Fitting an antibody to an HMA domain

The site on this HMA domain-containing protein from Gemmatimonadota posed a mixed chemical problem. Its strands, loops and helices set tryptophans and aliphatic side chains among an arginine and glutamates, so a binder had to cover greasy surface while accommodating charge. The binder was an antibody Fv, numbered sequentially along each chain. Its residues are marked VH or VL below, and unmarked residues belong to the target.

Target sequence: MAEPKECGCHVRPLEPKAVPPDRATVTACLAVWGMGCPNCATRVRNALVGLQGVAATYVSLAPPIASVRYDPASVTESDLIAAVAGAAAGTSHEYWARILL

Starting Fv: VH: EVQLVESGGGLVQPGGSLRLSCAASEFTLSKYGMSWVRQAPGKGLEWVSVIKGRSLIYYADSVKGRFTISRDSSKNTLYLQMNSLRAEDTAVYYCARDDSQVPFDYWGQGTLVTVSS VL: DIQMTQPPSPLFASVGDRVTITCRASQSILLALAWYQQKPGKAPKLLIYKASTLQSGVPSRFSGSGSETEFTLTISSLQPDDFATYYCQQQFGDLWTFGQGTKVEIK

The two are predicted to dock like this:
Amino acid sequence: MAEPKECGCHVRPLEPKAVPPDRATVTACLAVWGMGCPNCATRVRNALVGLQGVAATYVSLAPPIASVRYDPASVTESDLIAAVAGAAAGTSHEYWARILL
Amino acid sequence: EVQLVESGGGLVQPGGSLRLSCAASEFTLSKYGMSWVRQAPGKGLEWVSVIKGRSLIYYADSVKGRFTISRDSSKNTLYLQMNSLRAEDTAVYYCARDDSQVPFDYWGQGTLVTVSS
Amino acid sequence: DIQMTQPPSPLFASVGDRVTITCRASQSILLALAWYQQKPGKAPKLLIYKASTLQSGVPSRFSGSGSETEFTLTISSLQPDDFATYYCQQQFGDLWTFGQGTKVEIK
Repeated sequence: MAEPKECGCHVRPLEPKAVPPDRATVTACLAVWGMGCPNCATRVRNALVGLQGVAATYVSLAPPIASVRYDPASVTESDLIAAVAGAAAGTSHEYWARILL
Repeated sequence: EVQLVESGGGLVQPGGSLRLSCAASEFTLSKYGMSWVRQAPGKGLEWVSVIKGRSLIYYADSVKGRFTISRDSSKNTLYLQMNSLRAEDTAVYYCARDDSQVPFDYWGQGTLVTVSS
Repeated sequence: DIQMTQPPSPLFASVGDRVTITCRASQSILLALAWYQQKPGKAPKLLIYKASTLQSGVPSRFSGSGSETEFTLTISSLQPDDFATYYCQQQFGDLWTFGQGTKVEIK
């Protein structure tokens, strides 16, 4: 197992936006590549919770996955994939996601 | 129409080197995951290596330290540098594209590498 | 490493048969399982991904099921074009391993 690494600058977790529970009806699970440390996981989580219509997100390093509960009328699977990739913007990191379910 | 065309295979002695190429058309190679998969004669498929996006790179244990995957965005081409070749590396080598929603949706037709004394 | 196990080859069948091929993972891979068809001298062709999603252009007689560690490819009514080798592949971890393949041969 690879040792955890520090990923540079500290990243503060963002709070999810309010989404009515009866609208956030879908949960997606994504495999995520490129997360090497807790700051990476927080960066990915922040990118996902920043999407309009995401009610909850959980990101794990081991196994490296993200769970996202969202309003499917507001957020698409492509939006989720793009948000994960975009979480690396302005950093030396790179993230890649694929929908598992 | 998406196409992947492998080249650079051939006969090489044990301990030798080869570089395989996989030319992509009708998509931007750097926006996808790209893998090398090999198949020894009469045997099953074996994953060899993947590059995801720009820099996320993984290898099978059997080739780690000997093979290097890379790409050249200006030529829209994936490469596999194979060093310290062994007889068990003899195989048809395929490149395959991994879309984030549909894995390994397109494959090339393969290039044969034969490692023989 | 996640090991993928398929039944021994060959599997003998006749045109019209319902054919099932199983694939077992050594640990849970959730739904991260693909099925491929390969004919001699040809590249593999993706049939099914995410365990049960049929790839565009694949005949509807093909279906997939399962989750976690146990997966099944089903051909509801075998056609002459379906005599081939079938591979499963996990794409859950960093190392993407294939099963050893199951060849479907004419009985």

All structures and binding changes came from a computational model that judged predicted interfaces, and none was measured. Each round was built on, and compared with, the best design so far, called the template.

In the first round, the VL p.Gly93Ser variant was predicted to perform better than the starting Fv. The CDR-L3 glycine had only grazed Trp33, and serine made no steady target contact. Elsewhere, VL Asp94 settled against Trp33 and VH Ser100 gained a hydrogen bond to Trp96, while VH Gln101 lost one to Glu77. The benefit was probably indirect, perhaps through a less flexible loop. The swap entered the template.

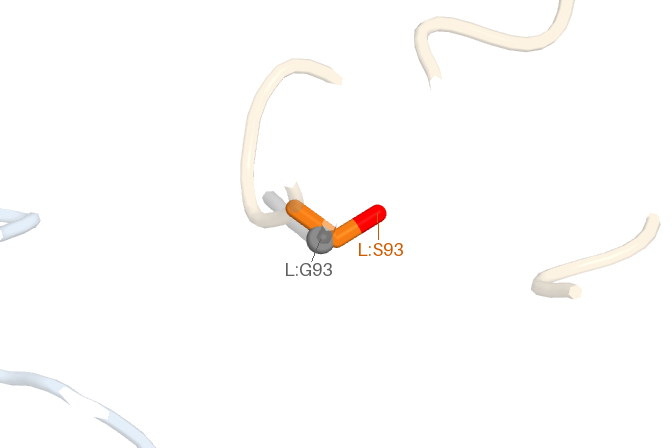
VL p.Gly93Ser, with no target residue near enough to draw; close-ups show old side chains in gray, new ones in orange and target residues in blue. Here and below, any dashes link polar atoms that lie close in one sampled model; only those that persist from model to model count as bonds in the text.

VH p.Lys52Pro, in CDR-H2, was very harmful to modelled binding. Lysine had lain against Trp33 and Trp96, as its long hydrocarbon stem allows. The proline variant could not be placed reliably on the target, so no contacts explained its failure in this template.

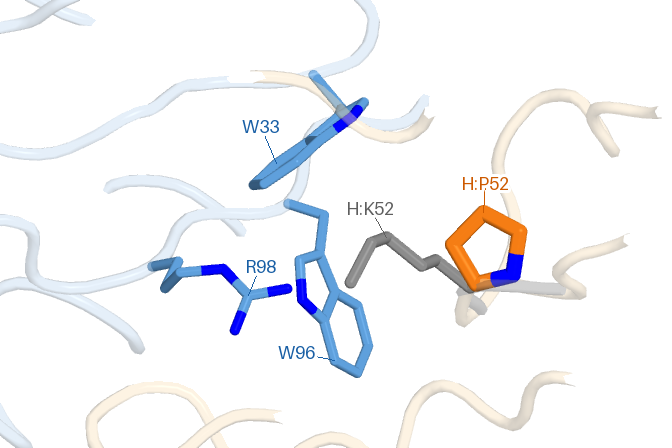
VH p.Lys52Pro, overlaid on the earlier design's pose, with Trp33, Trp96 and Arg98.

With VL p.Gln91Leu, the Fv was predicted to bind about as well as before. The CDR-L3 glutamine had only brushed Arg98 and Leu100, whereas leucine rested against Arg98. However, VL Lys50 left Leu100 and VL Asp94 left Trp33, possibly cancelling the gain. The template stood.

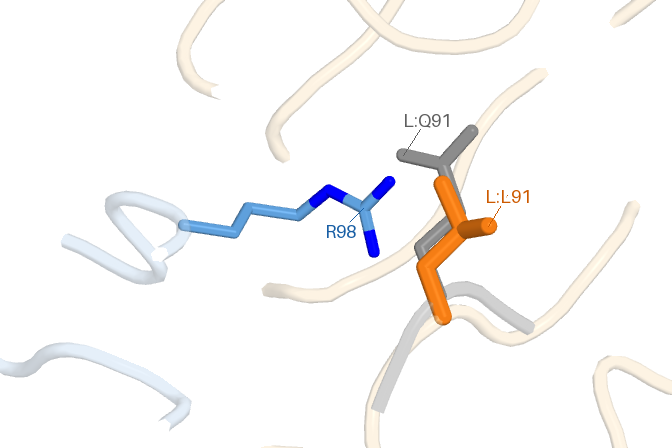
VL p.Gln91Leu beside Arg98.

The variant combining VH p.Gly33Leu and VL p.Trp96Glu was expected to lose affinity. In CDR-H1, leucine reached Trp96, which glycine had scarcely met. In CDR-L3, glutamate formed a salt bridge with Arg98 but gave up the tryptophan's packing against Trp33 and Arg98. The cost of burying a charge, or crowding by leucine, might have outweighed the new contacts. The two effects could not be separated, and neither swap was kept.

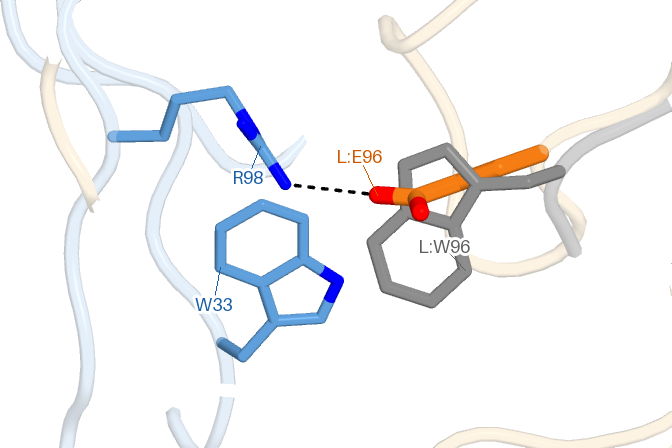
VL p.Trp96Glu with Trp33 and Arg98.

The VL p.Ile29Val variant performed on par with the template in the model. Neither side chain at this CDR-L1 position held a steady contact with the target, so removing a methylene group apparently mattered little. Isoleucine stayed.

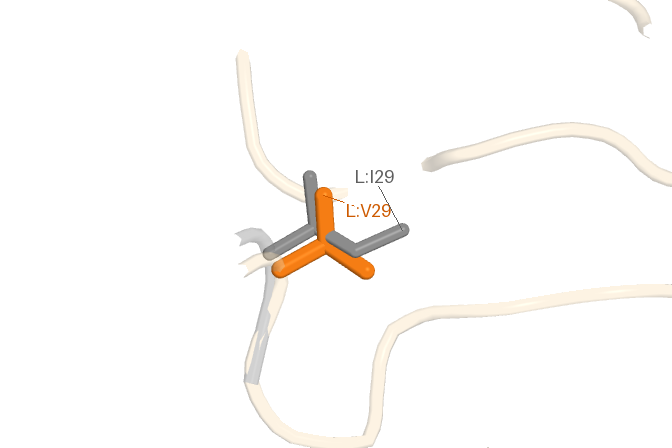
VL p.Ile29Val, with no target residue close enough to show.

Pairing VL p.Gln91Leu with VL p.Trp96Met was beneficial for predicted binding. Leucine packed against Arg98 and added a backbone hydrogen bond to it, while methionine only skimmed Arg98, making less contact than the tryptophan had. VL Leu30 reached Leu100, VL Asp94 traded packing on Trp33 for a hydrogen bond, and VH Ser100 lost its bond to Trp96. Since leucine alone had been neutral, the gain seemed to need methionine, whose flexibility may have let CDR-L3 settle. Both swaps were carried forward.

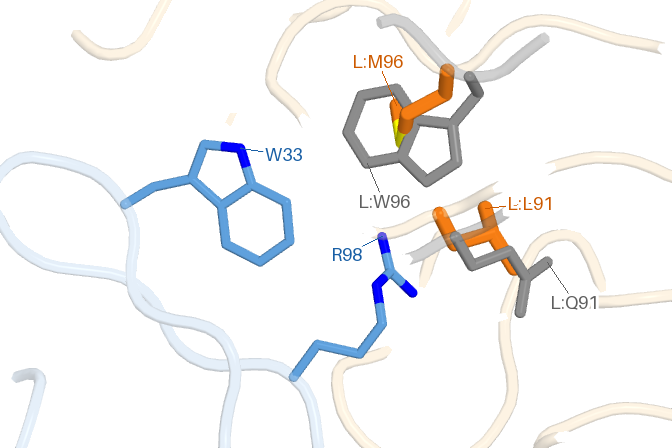
VL p.Gln91Leu and VL p.Trp96Met with Trp33 and Arg98.

VL p.Ala32Tyr gave an Fv predicted to bind far worse. The CDR-L1 alanine had just reached Leu100, and tyrosine pressed against Ala31, Arg98 and Leu100. Its neighbours paid for this: VL Leu30 left Leu100, VL Phe92 left Ile65, and VL Leu91 lost its backbone bond to Arg98. The ring probably wedged apart surfaces that already fitted, and alanine was retained.

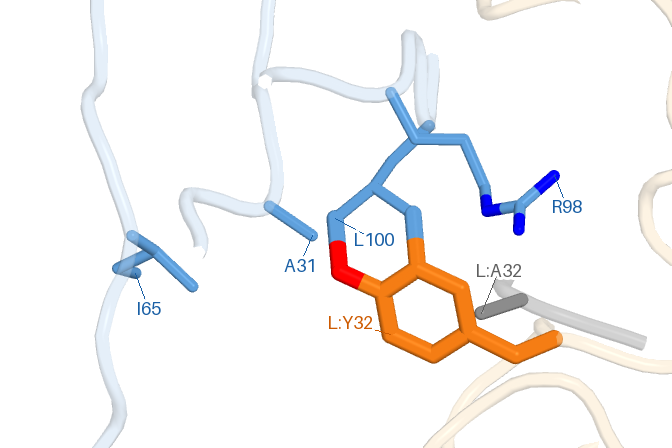
VL p.Ala32Tyr among Ala31, Ile65, Arg98 and Leu100.

The VH p.Gly33Ala variant was expected to gain affinity. Alanine turned glycine's glancing contact with Trp96 into steady packing, with no other contacts changing. A methyl group apparently sufficed to fill a small gap beside the indole ring. This became the template.

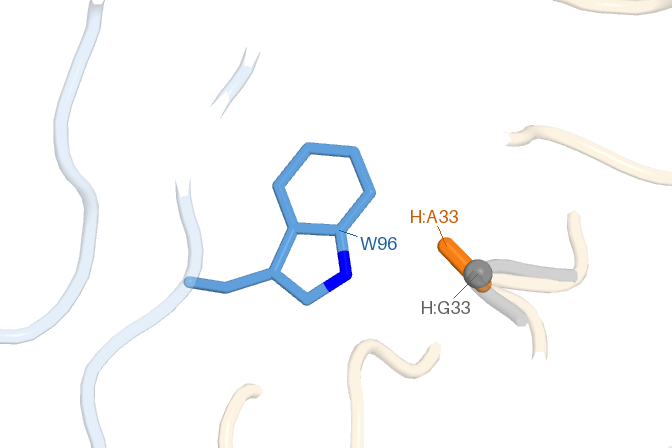
VH p.Gly33Ala beside Trp96.

In the next round, VH p.Ser100Thr performed far worse than the template in the model. The CDR-H3 serine had touched Ile81, hydrogen-bonded to the Ala97 backbone and paired its own backbone with that of Ile99. Threonine packed against Ile81 and Trp96 but made neither bond. VH Gln101 also lost a bond to Glu77, VL Leu91 its bond to Arg98, and VL Phe92 its contact with Ile65. The branched side chain may have pushed the loop off the strand, and it was not kept.

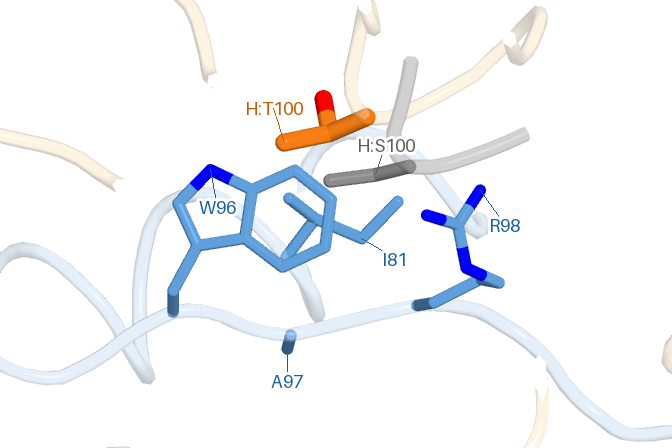
VH p.Ser100Thr with Ile81, Trp96, Ala97 and Arg98.

VL p.Leu91Phe was very harmful to computed binding. Phenylalanine still lay against Arg98 but lacked leucine's backbone hydrogen bond. VL Lys50 left Ile99 and VL Phe92 left Pro63, although VH Ser100 regained its bond to Trp96. The rigid ring seemed too bulky here, so leucine remained.

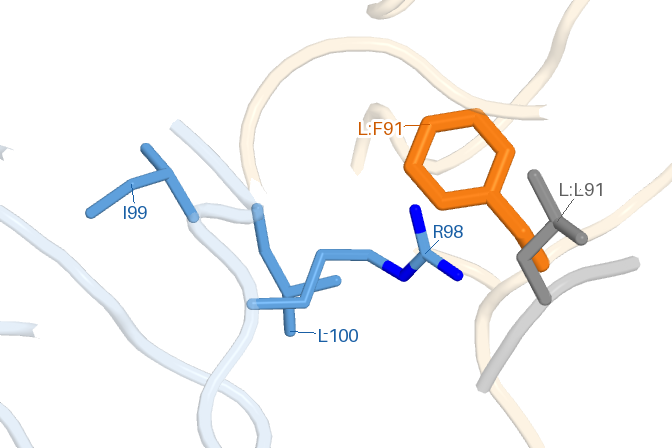
VL p.Leu91Phe with Arg98, Ile99 and Leu100.

With VH p.Lys52Pro, VH p.Tyr58Asn and VH p.Ser100Pro together, the Fv was predicted to bind better. VH Pro52 preserved the packing against Trp33 and Trp96 while removing a positive charge near Arg98. VH Asn58, in CDR-H2, gave up tyrosine's contact with Trp33. VH Pro100 lost the bond to Ala97 but packed against Ile81 and Trp96 and, unlike threonine, kept the backbone bond with Ile99. VH Leu56 gained contact with Gly34 and a backbone bond to Glu94, and VL Phe92 reached Ala31, while VL Asp94 lost its bond to Trp33.

No single swap could take the credit. VH Pro52 had fared badly alone in an earlier template, so its effect evidently depended on its surroundings. All three were carried forward.

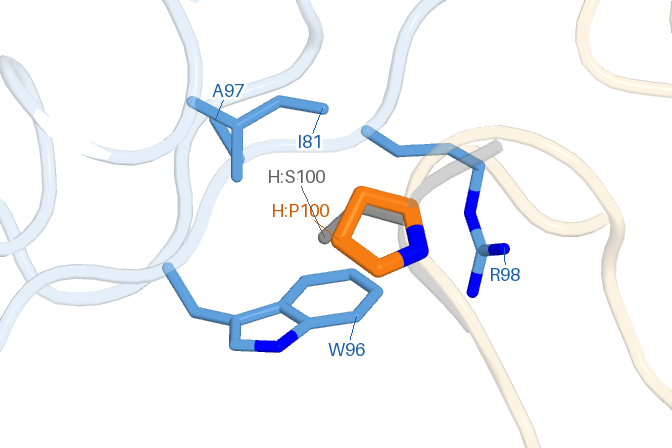
VH p.Ser100Pro with Ile81, Trp96, Ala97 and Arg98.

The variant carrying VH p.Pro100Val, VH p.Pro103Gly and VL p.Lys50Gly was expected to lose much of its affinity. It yielded no trustworthy complex, leaving the cause uncertain. Replacing both prolines may have loosened CDR-H3, and glycine removed the CDR-L2 lysine that had covered Ile99 and Leu100. The template was unchanged.

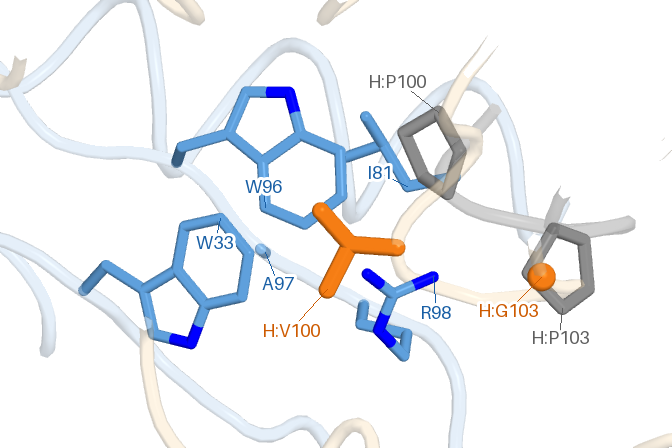
VH p.Pro100Val and VH p.Pro103Gly, overlaid on the earlier design's pose, with Trp33, Ile81, Trp96, Ala97 and Arg98.

The VH p.Pro103Leu variant performed far worse than the template in the prediction. Leucine packed against Arg98, which proline had hardly reached, and VL Lys50 gained a salt bridge with Glu77. Yet VH Leu56 lost its backbone bond to Glu94, VL Leu30 left Leu100, and VL Phe92 left Ala31. These scattered losses suggested a shift of the whole Fv. Proline, which probably shaped CDR-H3, stayed.

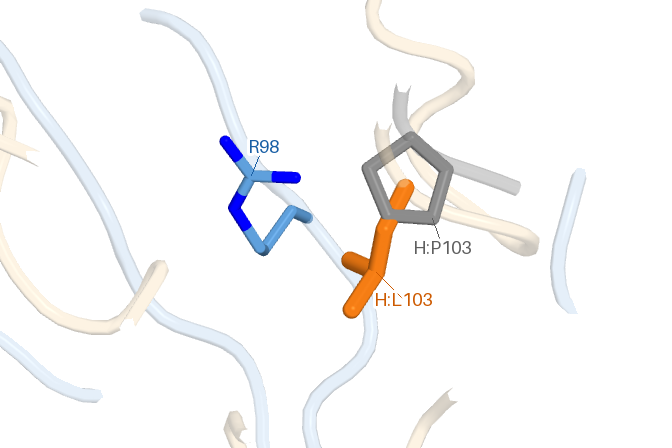
VH p.Pro103Leu beside Arg98.

Combining VH p.Gly53Arg, VH p.Asp98Glu and VH p.Pro100Arg was very harmful to predicted binding. No dependable binding arrangement emerged, so blame could not be assigned. The swaps lengthened the acid that had formed a salt bridge with Arg98, and put large cations beside Glu94 and at the nonpolar Ile81 and Trp96 patch. None was kept.

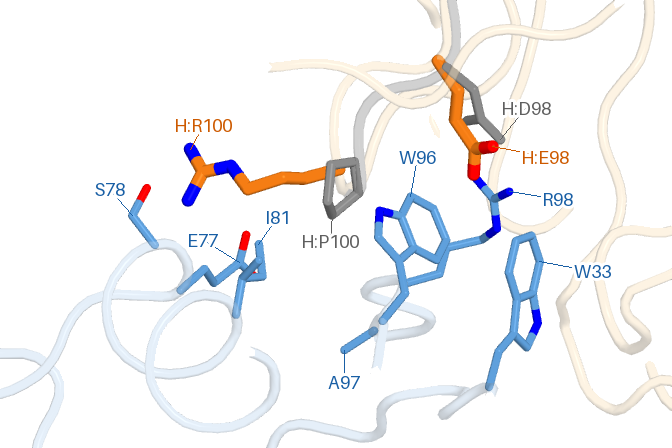
VH p.Pro100Arg and VH p.Asp98Glu, overlaid on the earlier design's pose, with nearby residues including Ile81, Trp96 and Arg98.

VH p.Gln101Arg gave an Fv predicted to bind about the same. The CDR-H3 glutamine had hydrogen-bonded to Glu77 and Ser78 and leaned on Ile81. Arginine packed against Glu77, Ile81 and Ile99 without forming a salt bridge, apparently an even trade. Glutamine remained.

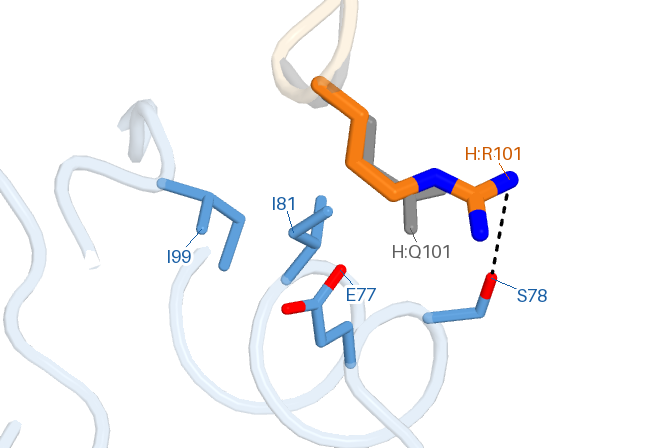
VH p.Gln101Arg with Glu77, Ser78, Ile81 and Ile99.

The VH p.Gly53His variant was expected to keep the template's affinity. Where the CDR-H2 glycine had only grazed Glu94, histidine packed against it and added a backbone hydrogen bond. The contacts did not explain why this brought no gain, and the swap was not adopted.

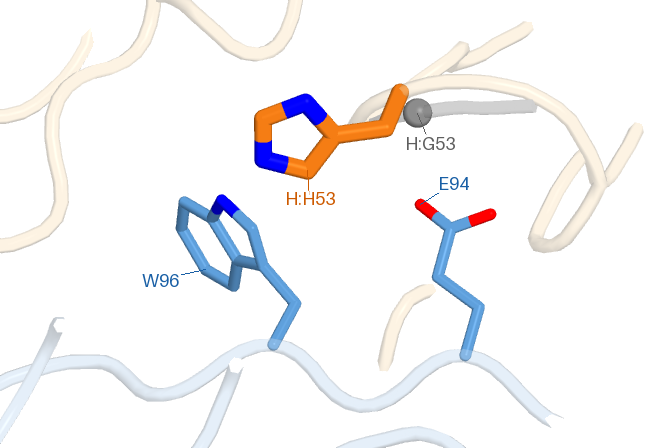
VH p.Gly53His with Glu94 and Trp96.

The best design overall was therefore the template from round eleven, predicted to bind far better than the start. It carried VH p.Gly33Ala, p.Lys52Pro, p.Tyr58Asn and p.Ser100Pro, with VL p.Gln91Leu, p.Gly93Ser and p.Trp96Met.

Final Fv: VH: EVQLVESGGGLVQPGGSLRLSCAASEFTLSKYAMSWVRQAPGKGLEWVSVIPGRSLINYADSVKGRFTISRDSSKNTLYLQMNSLRAEDTAVYYCARDDPQVPFDYWGQGTLVTVSS VL: DIQMTQPPSPLFASVGDRVTITCRASQSILLALAWYQQKPGKAPKLLIYKASTLQSGVPSRFSGSGSETEFTLTISSLQPDDFATYYCQQLFSDLMTFGQGTKVEIK

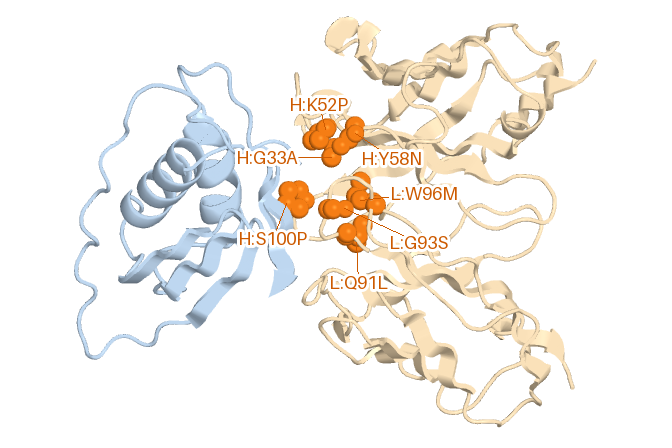
The final complex, with the target in pale blue, the binder in pale orange and side chains that differ from the start as orange spheres.

For this target, the predictions favored compact nonpolar side chains around Trp96: alanine at VH 33 and, in combination, prolines at VH 52 and VH 100. In the final model, VH Leu56 and VL Met96 helped cover Trp33, while VL Leu30, Leu31, Lys50 and Phe92 covered the hydrophobic surface around Pro63, Ile65 and Ile99 to Leu101. Arg98 took an aspartate at VH 98 and a leucine at VL 91. Hydrogen bonds tied CDR-H2 to Glu94 and the backbones of VH 100 and VL 91 to the target strand, while VH 101 accepted glutamine or arginine.

The predictions disfavored aromatic bulk at VL 32 and VL 91, threonine at VH 100 and leucine in place of VH Pro103. Each added or kept local packing while breaking backbone hydrogen bonds, so the side chains to prefer were those that filled space without displacing their neighbours.